# Reading an antibody interface on a bacterial VOC domain protein

A phenylalanine sits beside a glutamate on a loop of the target, a bacterial VOC domain-containing protein, and both chains of an antibody Fv reach toward this pair. Around it lie other aromatic and acidic side chains. Every structure and binding verdict here comes from computation rather than experiment.

Target: MAKVIGLGGIFFKSDDPQRLAQWYKTYLQVPVENWGGAAFYLNNLMPMAATGYSVWTPMGRDTDYLHPSSKEFMFNLIVDDLNEALSQVAEGGAELLAETEDSEFGRFGWFIDPDGNKVELWQPSTQT

Starting design: VH: EVKLVESGGGLVQPGGSRKLSCAASGFIFRRYSMAWVRQAPGKGPEWVAFINFGGDEIYYADTVTGRFTISRENAKNTLYLEMSSLRSEDTAMYYCARILQLLFIPIGLGYWGQGTSVTVSS VL: DVVMTQTPLSLPVSLGDQASISCRSSQSVVDSQGESYLHWYLQKPGQSPKLLIYKASNRFSGVPDRFSGSGSGTDFTLKISRVEAEDLGVYFCSQTLQYPYTFGGGTKLEIK

A model of the two together, with the target as the first chain:
Amino acid sequence: MAKVIGLGGIFFKSDDPQRLAQWYKTYLQVPVENWGGAAFYLNNLMPMAATGYSVWTPMGRDTDYLHPSSKEFMFNLIVDDLNEALSQVAEGGAELLAETEDSEFGRFGWFIDPDGNKVELWQPSTQT
Amino acid sequence: EVKLVESGGGLVQPGGSRKLSCAASGFIFRRYSMAWVRQAPGKGPEWVAFINFGGDEIYYADTVTGRFTISRENAKNTLYLEMSSLRSEDTAMYYCARILQLLFIPIGLGYWGQGTSVTVSS
Amino acid sequence: DVVMTQTPLSLPVSLGDQASISCRSSQSVVDSQGESYLHWYLQKPGQSPKLLIYKASNRFSGVPDRFSGSGSGTDFTLKISRVEAEDLGVYFCSQTLQYPYTFGGGTKLEIK
């Protein structure tokens, strides 16, 4: 019996994919390549994300966690410095949400990108 | 600072009902799964119920199934435990607990409140 | 239900001693990925339990490095390298691999 063994990618709609990709390249240093997207190689991530997890979870239809976005999804991007990343996207015109969260597993912040997507930024803890 | 404050305890007769509340602050409540745990005098803790962050996954200990109902109001940062058909063995300190979790992966009981006492006696 | 058995029930110590507390589960508390869902708490008199160690060996935020956890499968140990007065109280182990979540009966660490 076949099974799913991991997340392979995320694909989403954009009003202007080239402009959106360039925005992420400019303000979050997303490694956008000639084909218009980015790949994040797992071997490069392991030193910065000690957990080794990608999380997939459906949420109830009535969730407010994605508000104020009207999109049916939210993605989480791992960053090396939350405060600096939030400042950078604000320079790019993103709407910063007022909430931030400190937890045992790192720091979280949220913004609305130029397409109206809510994005969660996660700076993992530097636990030894 | 994570703060969990339980209320609604007290003396109740067998067969009675009681609703406990837990007021949460210092964290984004809607991100966290929550639990109720009780501790009878002189005994170790006993897990009572779990509710996930969205309120759509709920589990109960067998000792309370059918008699207790866990619920939450994310807009009010409040967790509830409705208790009915109370018995003497339900006498305990009742604690609200925030689940320790990575993103939404539950690990265990993290932060606990100060507790509210429920005494079931004639 | 997973039964958690702690030994000893009482552990008298002098300040500065090493202390070791054992927890045994009636069945494995290790998930399919090899993670142990075994946790340790300290309850001081008049207080609620405080998390010390999660997933067998990870110190919770603010917990001094004199606390360490080890073990796997069904046998787990909490060690305190140098007991201080603030460490006195009742220690509980707990598993959260399966519902119901269950706790050990406790180990009282006290001055002899």

Numbering is sequential along each chain. Antibody residues are marked heavy or light, and unmarked residues belong to the target. Each variant is compared with the working design, the best one so far.

## The rim and CDR-H3

Q: What does heavy G55N + light Q33N do to the predicted interaction?

A: Nothing notable, and the working design stays. Neither position, in CDR-H2 or CDR-L1, touches the target steadily before or after. Heavy Arg30 loses its salt bridge to Asp64 at no evident cost.

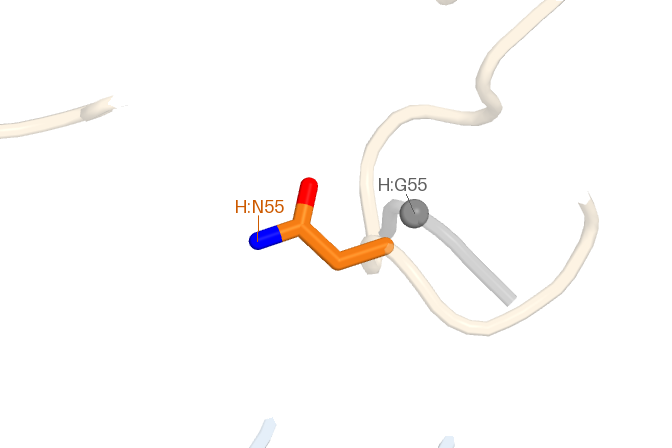
Heavy G55N has no target residue near enough to draw; close-ups show old side chains gray, new ones orange and target residues blue. Dashes in these pictures mark polar contacts in a single prediction; the description keeps to bonds found in a majority of the models.

Q: Should heavy G54D + I105V be avoided?

A: No, it boosts predicted binding and becomes the working design. Heavy Gly54 had no steady contact, whereas aspartate packs against Thr63 and hydrogen-bonds to it, despite the like charge of nearby Asp64. Heavy Val105 keeps isoleucine's packing on Tyr53 and Val55. The new Thr63 contact may explain the gain, though neither change is tested alone.

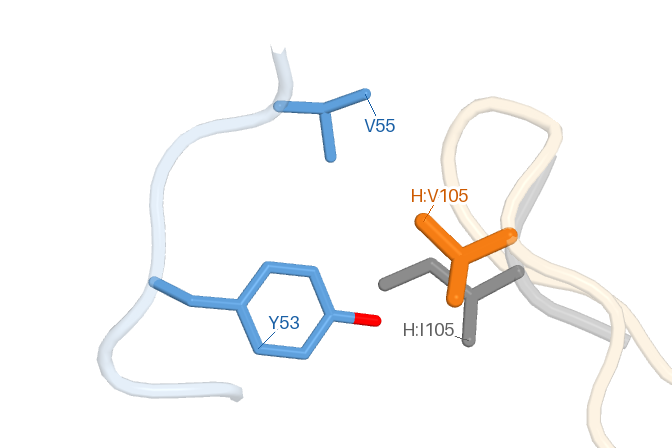
Heavy I105V beside target Tyr53 and Val55.

Q: Does heavy R30N + F104K make the binder stick better in the model?

A: No, predicted binding worsens. Heavy Asn30 only grazes Asp64, giving up arginine's salt bridge to Glu99. Heavy Lys104 still lies against Met59 and Tyr65, but brings a charge to a surface that probably prefers a nonpolar partner.

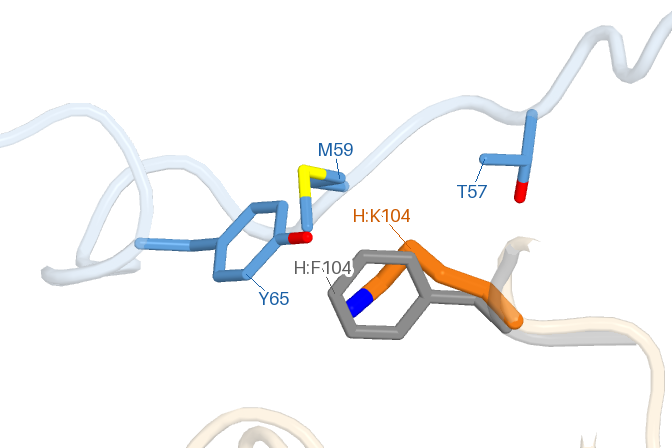
Heavy F104K with target Thr57, Met59 and Tyr65.

Q: Tighter or looser predicted binding after heavy L100R + L102F?

A: Much looser. Heavy Arg100 keeps leucine's packing and adds a salt bridge to Glu104, while heavy Phe102 extends its contacts to Tyr53 and Phe108. However, heavy Arg98 loses Glu104 and heavy Ile28 loses Glu101. The larger side chains may shift the binder's seating.

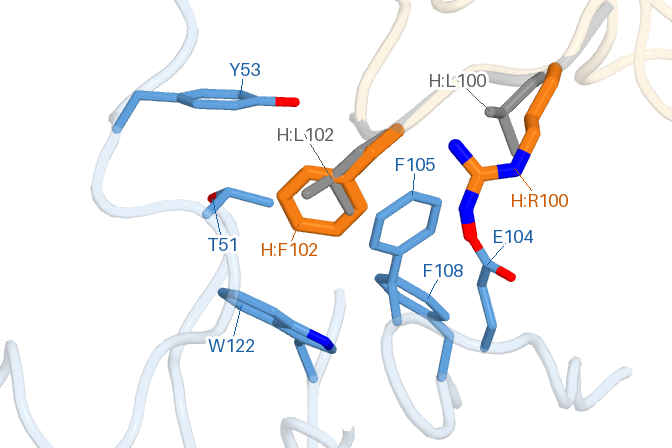
Heavy L102F + L100R among target Tyr53, Glu104, Phe105, Phe108 and Trp122.

## CDR-H1 and the aromatic patch

Q: Would heavy F27G + light S61D be expected to bind better or worse than the working design?

A: About the same, so it is not kept. Before and after, heavy position 27 only brushes Glu101 and light position 61 only brushes Glu104. Heavy Arg31 gains packing on Phe108, while heavy Arg98 loses its Glu104 salt bridge.

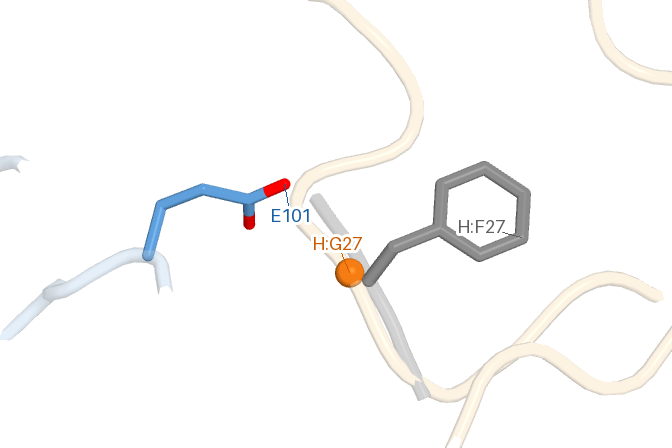
Heavy F27G near target Glu101.

Q: Does heavy Q101W + F104W gain or lose predicted affinity?

A: It loses affinity in the model. Heavy Trp101, like the glutamine, hardly reaches Phe105. Heavy Trp104 keeps Tyr65 but loses Met59. Although heavy Leu102 and heavy Leu103 pick up Tyr53, the added bulk seems a poor fit.

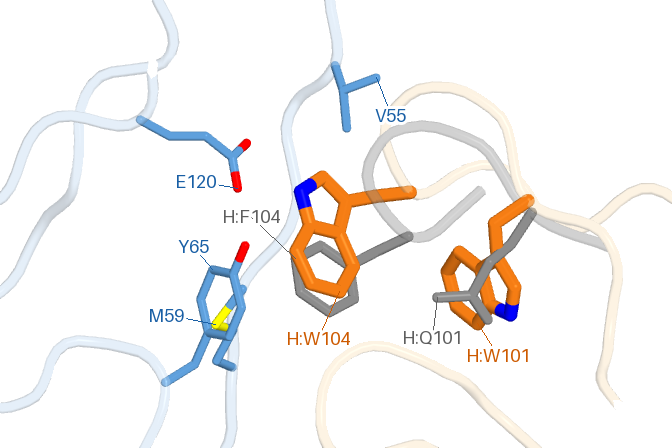
Heavy F104W + Q101W with target Val55, Met59, Tyr65 and Glu120.

Q: What does heavy Q101W + L102M do to the modelled interaction?

A: It loosens it. Heavy Trp101 again adds no real contact. Heavy Met102 keeps Phe105 and Trp122 and trades Thr51 for Tyr53, including a backbone hydrogen bond, while heavy Phe53 loses Met59. The contacts do not show which change is responsible.

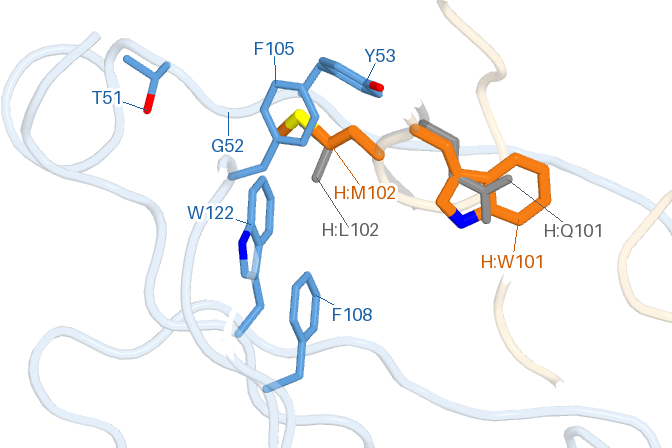
Heavy L102M + Q101W near target Thr51, Tyr53, Phe105 and Trp122.

Q: Should heavy L102Y + I107R be avoided?

A: Yes, predicted binding drops. Heavy Tyr102 sits among the target's aromatic rings and hydrogen-bonds to Asn76. But heavy Arg107 finds no steady partner where isoleucine packed on Phe105, and heavy Ile28 loses its backbone bond to Glu101. These losses may outweigh the additions.

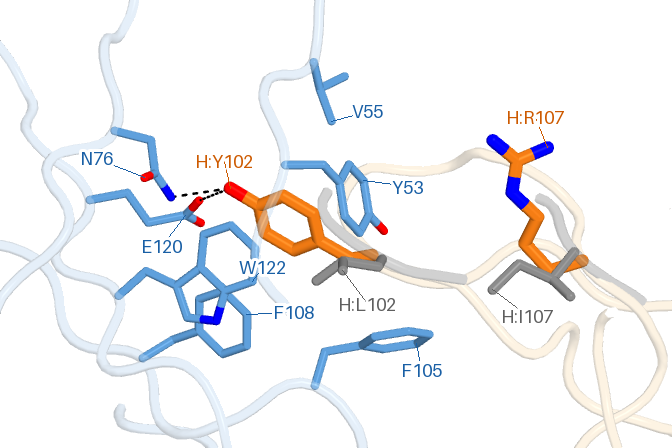
Heavy L102Y + I107R with target Tyr53, Asn76, Phe105, Phe108 and Trp122.

Q: Is heavy I28V + F53W predicted to help the binder hold on?

A: No, it weakens modelled binding. Heavy Val28 keeps Glu101 but appears too short to reach Glu99 and Trp110 as isoleucine did. Heavy Trp53 merely skims Thr57 and Met59, whereas phenylalanine rested against Met59.

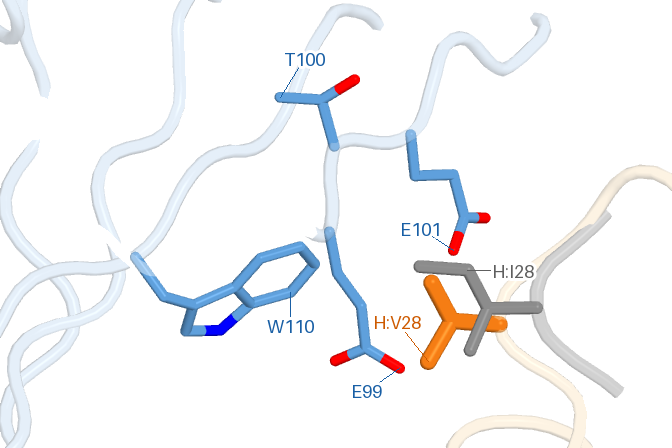
Heavy I28V beside target Glu99, Glu101 and Trp110.

Q: Is the modelled grip tighter or looser after heavy R30Y + V105E?

A: Looser. Heavy Tyr30 trades the Glu99 salt bridge for packing on Asp64 and Tyr65. Heavy Glu105 hydrogen-bonds to Tyr53 but gives up valine's packing there and on Val55. A carboxylate probably suits this hydrophobic spot poorly.

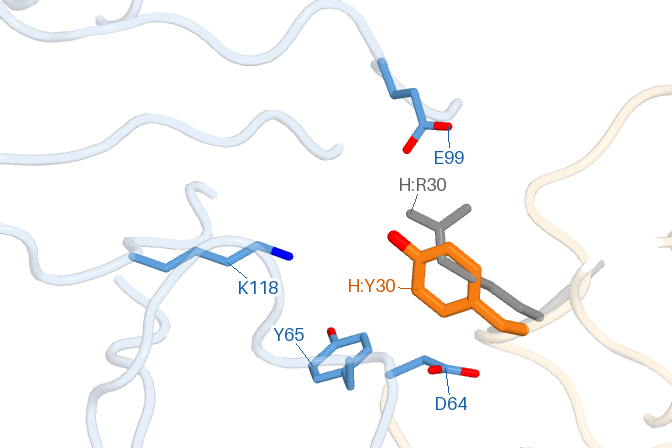
Heavy R30Y with target Asp64, Tyr65, Glu99 and Lys118.

## Around Tyr65 and the glutamates

Q: Would heavy F104L + light F60R be expected to bind better or worse?

A: Better, and it becomes the working design. Light Arg60 in CDR-L2 keeps phenylalanine's packing on Glu104 and adds a salt bridge, while heavy Arg98 loses its own. Heavy Leu104 releases Met59 but keeps Tyr65, which heavy Phe53 now also touches. Charge pairing, the smaller side chain or both may help.

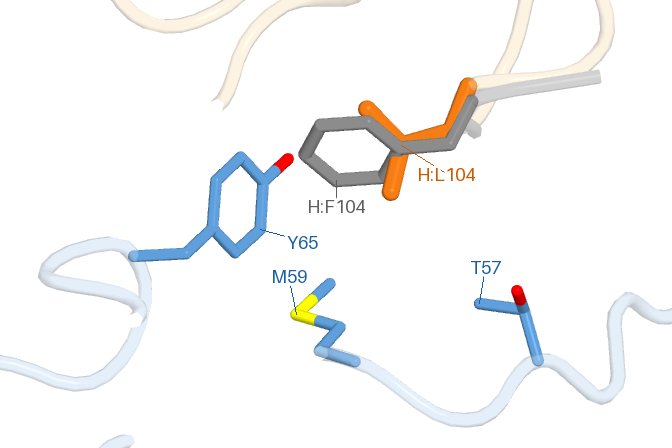
Heavy F104L near target Thr57, Met59 and Tyr65.

Q: Does heavy I28L + R31I gain or lose computed affinity?

A: It gains, and both changes are carried forward. Heavy Leu28 keeps the packing on Glu99, Glu101 and Trp110 and restores the backbone bond to Glu101. Heavy Ile31 packs on Tyr65 and Glu101, giving up arginine's Trp110 contact, Tyr65 hydrogen bond and salt bridges to Glu101 and Glu120. Those charge pairs may have barely repaid the cost of shedding water.

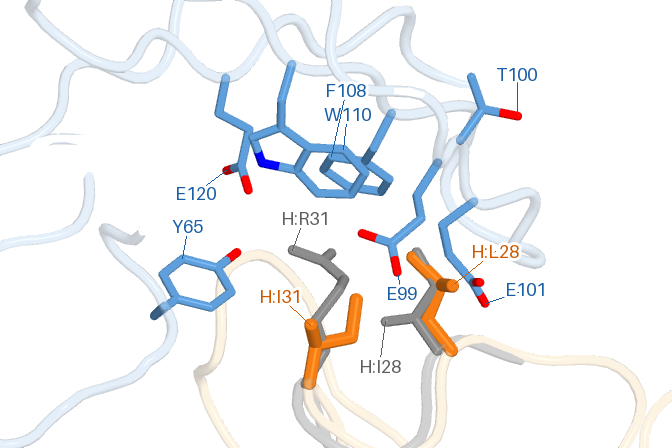
Heavy I28L + R31I among target Tyr65, Glu99, Glu101, Trp110 and Glu120.

Q: What does heavy R30K + G108A do to the predicted interaction?

A: It holds about level, and the working design stays. Heavy Lys30 preserves the Glu99 salt bridge, suggesting that either positive side chain serves. Heavy position 108 has no steady contact as glycine or alanine.

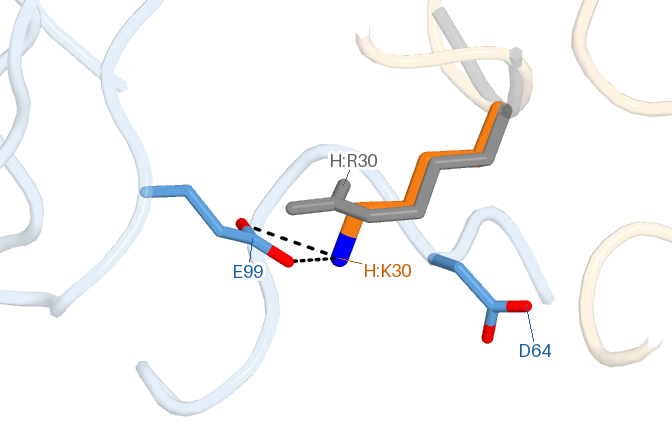
Heavy R30K near target Asp64 and Glu99.

Q: Should heavy L100F + light Y54R be avoided?

A: Yes, computed binding falls. Heavy Leu100 packed on Glu104 and Phe105, but phenylalanine barely reaches Phe105. Light Arg54, in the framework, keeps tyrosine's Phe105 contact and pairs with Glu104. Since light Arg60 already serves that glutamate, the extra charge may offer little.

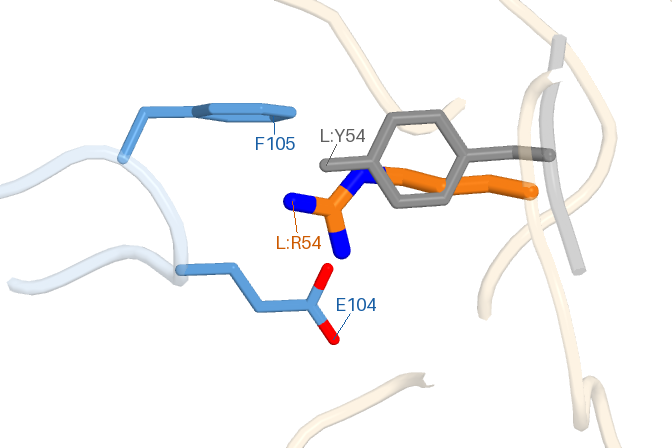
Light Y54R beside target Glu104 and Phe105.

Q: Does heavy F27E + L28W make the binder stick better in the model?

A: No, predicted binding is far worse. Heavy Glu27 replaces a marginal contact with a negative charge near Glu99, a likely repulsion. Heavy Trp28 keeps leucine's packing and hydrogen-bonds to the Thr100 backbone, but its own backbone bond to Glu101 disappears. Heavy Ile31 also loses Glu101.

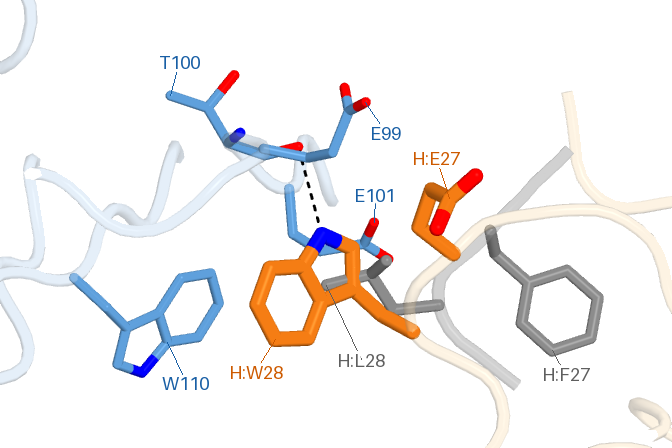
Heavy L28W + F27E with target Glu99, Thr100, Glu101 and Trp110.

Q: Tighter or looser predicted binding after heavy L102Y + L104Y?

A: Far looser. Heavy Tyr102 keeps the aromatic packing but lacks leucine's backbone bond to Tyr53, and heavy Leu103 loses Tyr53 too. Heavy Tyr104 adds hydrogen bonds to Tyr65 and Glu120, yet the larger rings may unseat the CDR-H3 tip.

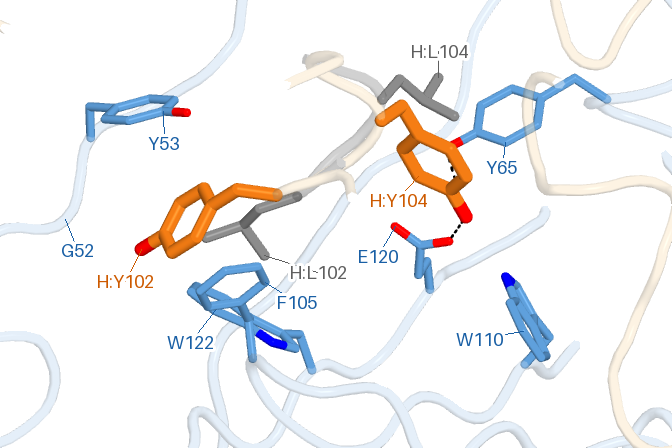
Heavy L102Y + L104Y among target Tyr53, Tyr65, Phe105, Glu120 and Trp122.

Q: Would heavy L28K + D56E be expected to bind better or worse?

A: Much worse. Heavy Lys28 keeps Trp110 and the backbone bond to Glu101, but stops packing on Glu99 and Glu101 and forms no salt bridge. Heavy Arg30 swaps Glu99 for Asp64, and heavy Ile31 trades Glu101 for Trp110. Heavy Glu56 hydrogen-bonds to the backbone of Gly60, which aspartate only grazed, apparently without offsetting the CDR-H1 disruption.

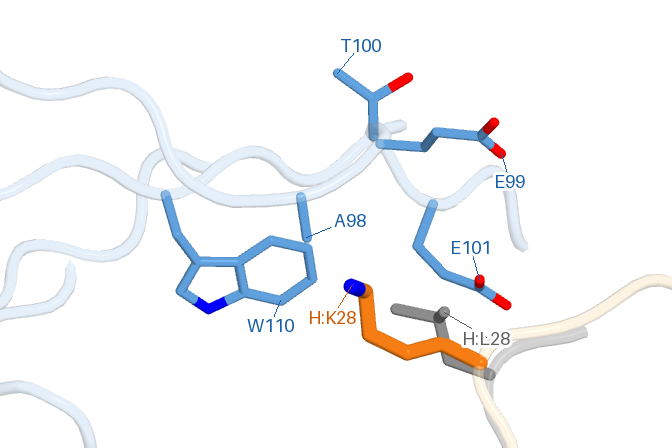
Heavy L28K near target Glu99, Glu101 and Trp110.

## What this target wants

The best design carries heavy I28L + R31I + G54D + F104L + I105V and light F60R. It is predicted to bind far better than the start, with a confidently modelled interface.

Final design: VH: EVKLVESGGGLVQPGGSRKLSCAASGFLFRIYSMAWVRQAPGKGPEWVAFINFDGDEIYYADTVTGRFTISRENAKNTLYLEMSSLRSEDTAMYYCARILQLLLVPIGLGYWGQGTSVTVSS VL: DVVMTQTPLSLPVSLGDQASISCRSSQSVVDSQGESYLHWYLQKPGQSPKLLIYKASNRRSGVPDRFSGSGSGTDFTLKISRVEAEDLGVYFCSQTLQYPYTFGGGTKLEIK

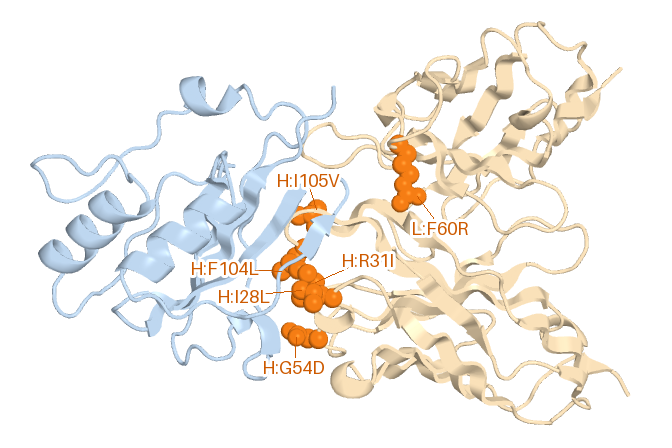
The final complex, with the target pale blue, the binder pale orange and side chains that differ from the start as orange spheres.

Since changes come in pairs, preferences at single positions are inferences. The predictions favor an aliphatic CDR-H3: leucines at heavy 100, 102, 103 and 104, valine at heavy 105 and isoleucine at heavy 107. Together these cover Tyr53, Val55, Tyr65, Phe105, Phe108 and Trp122. In CDR-H1 they favor heavy Leu28 across Glu99, Glu101 and Trp110, with heavy Ile31 against Tyr65.

Polar contacts surround this core: arginine or lysine at heavy 30 for Glu99, light Arg60 for Glu104 and heavy Asp54 for Thr63. Heavy Tyr32 and heavy Tyr111 hydrogen-bond to Glu101 and Glu104 respectively, while heavy Phe53 covers Met59 and light Tyr54 covers Phe105.

The predictions discourage new aromatic bulk or charge in the CDR-H3 tip, a shorter, bulkier or charged residue at heavy 28, and an acid near Glu99. They favor snug nonpolar packing over simply adding hydrogen bonds and salt bridges.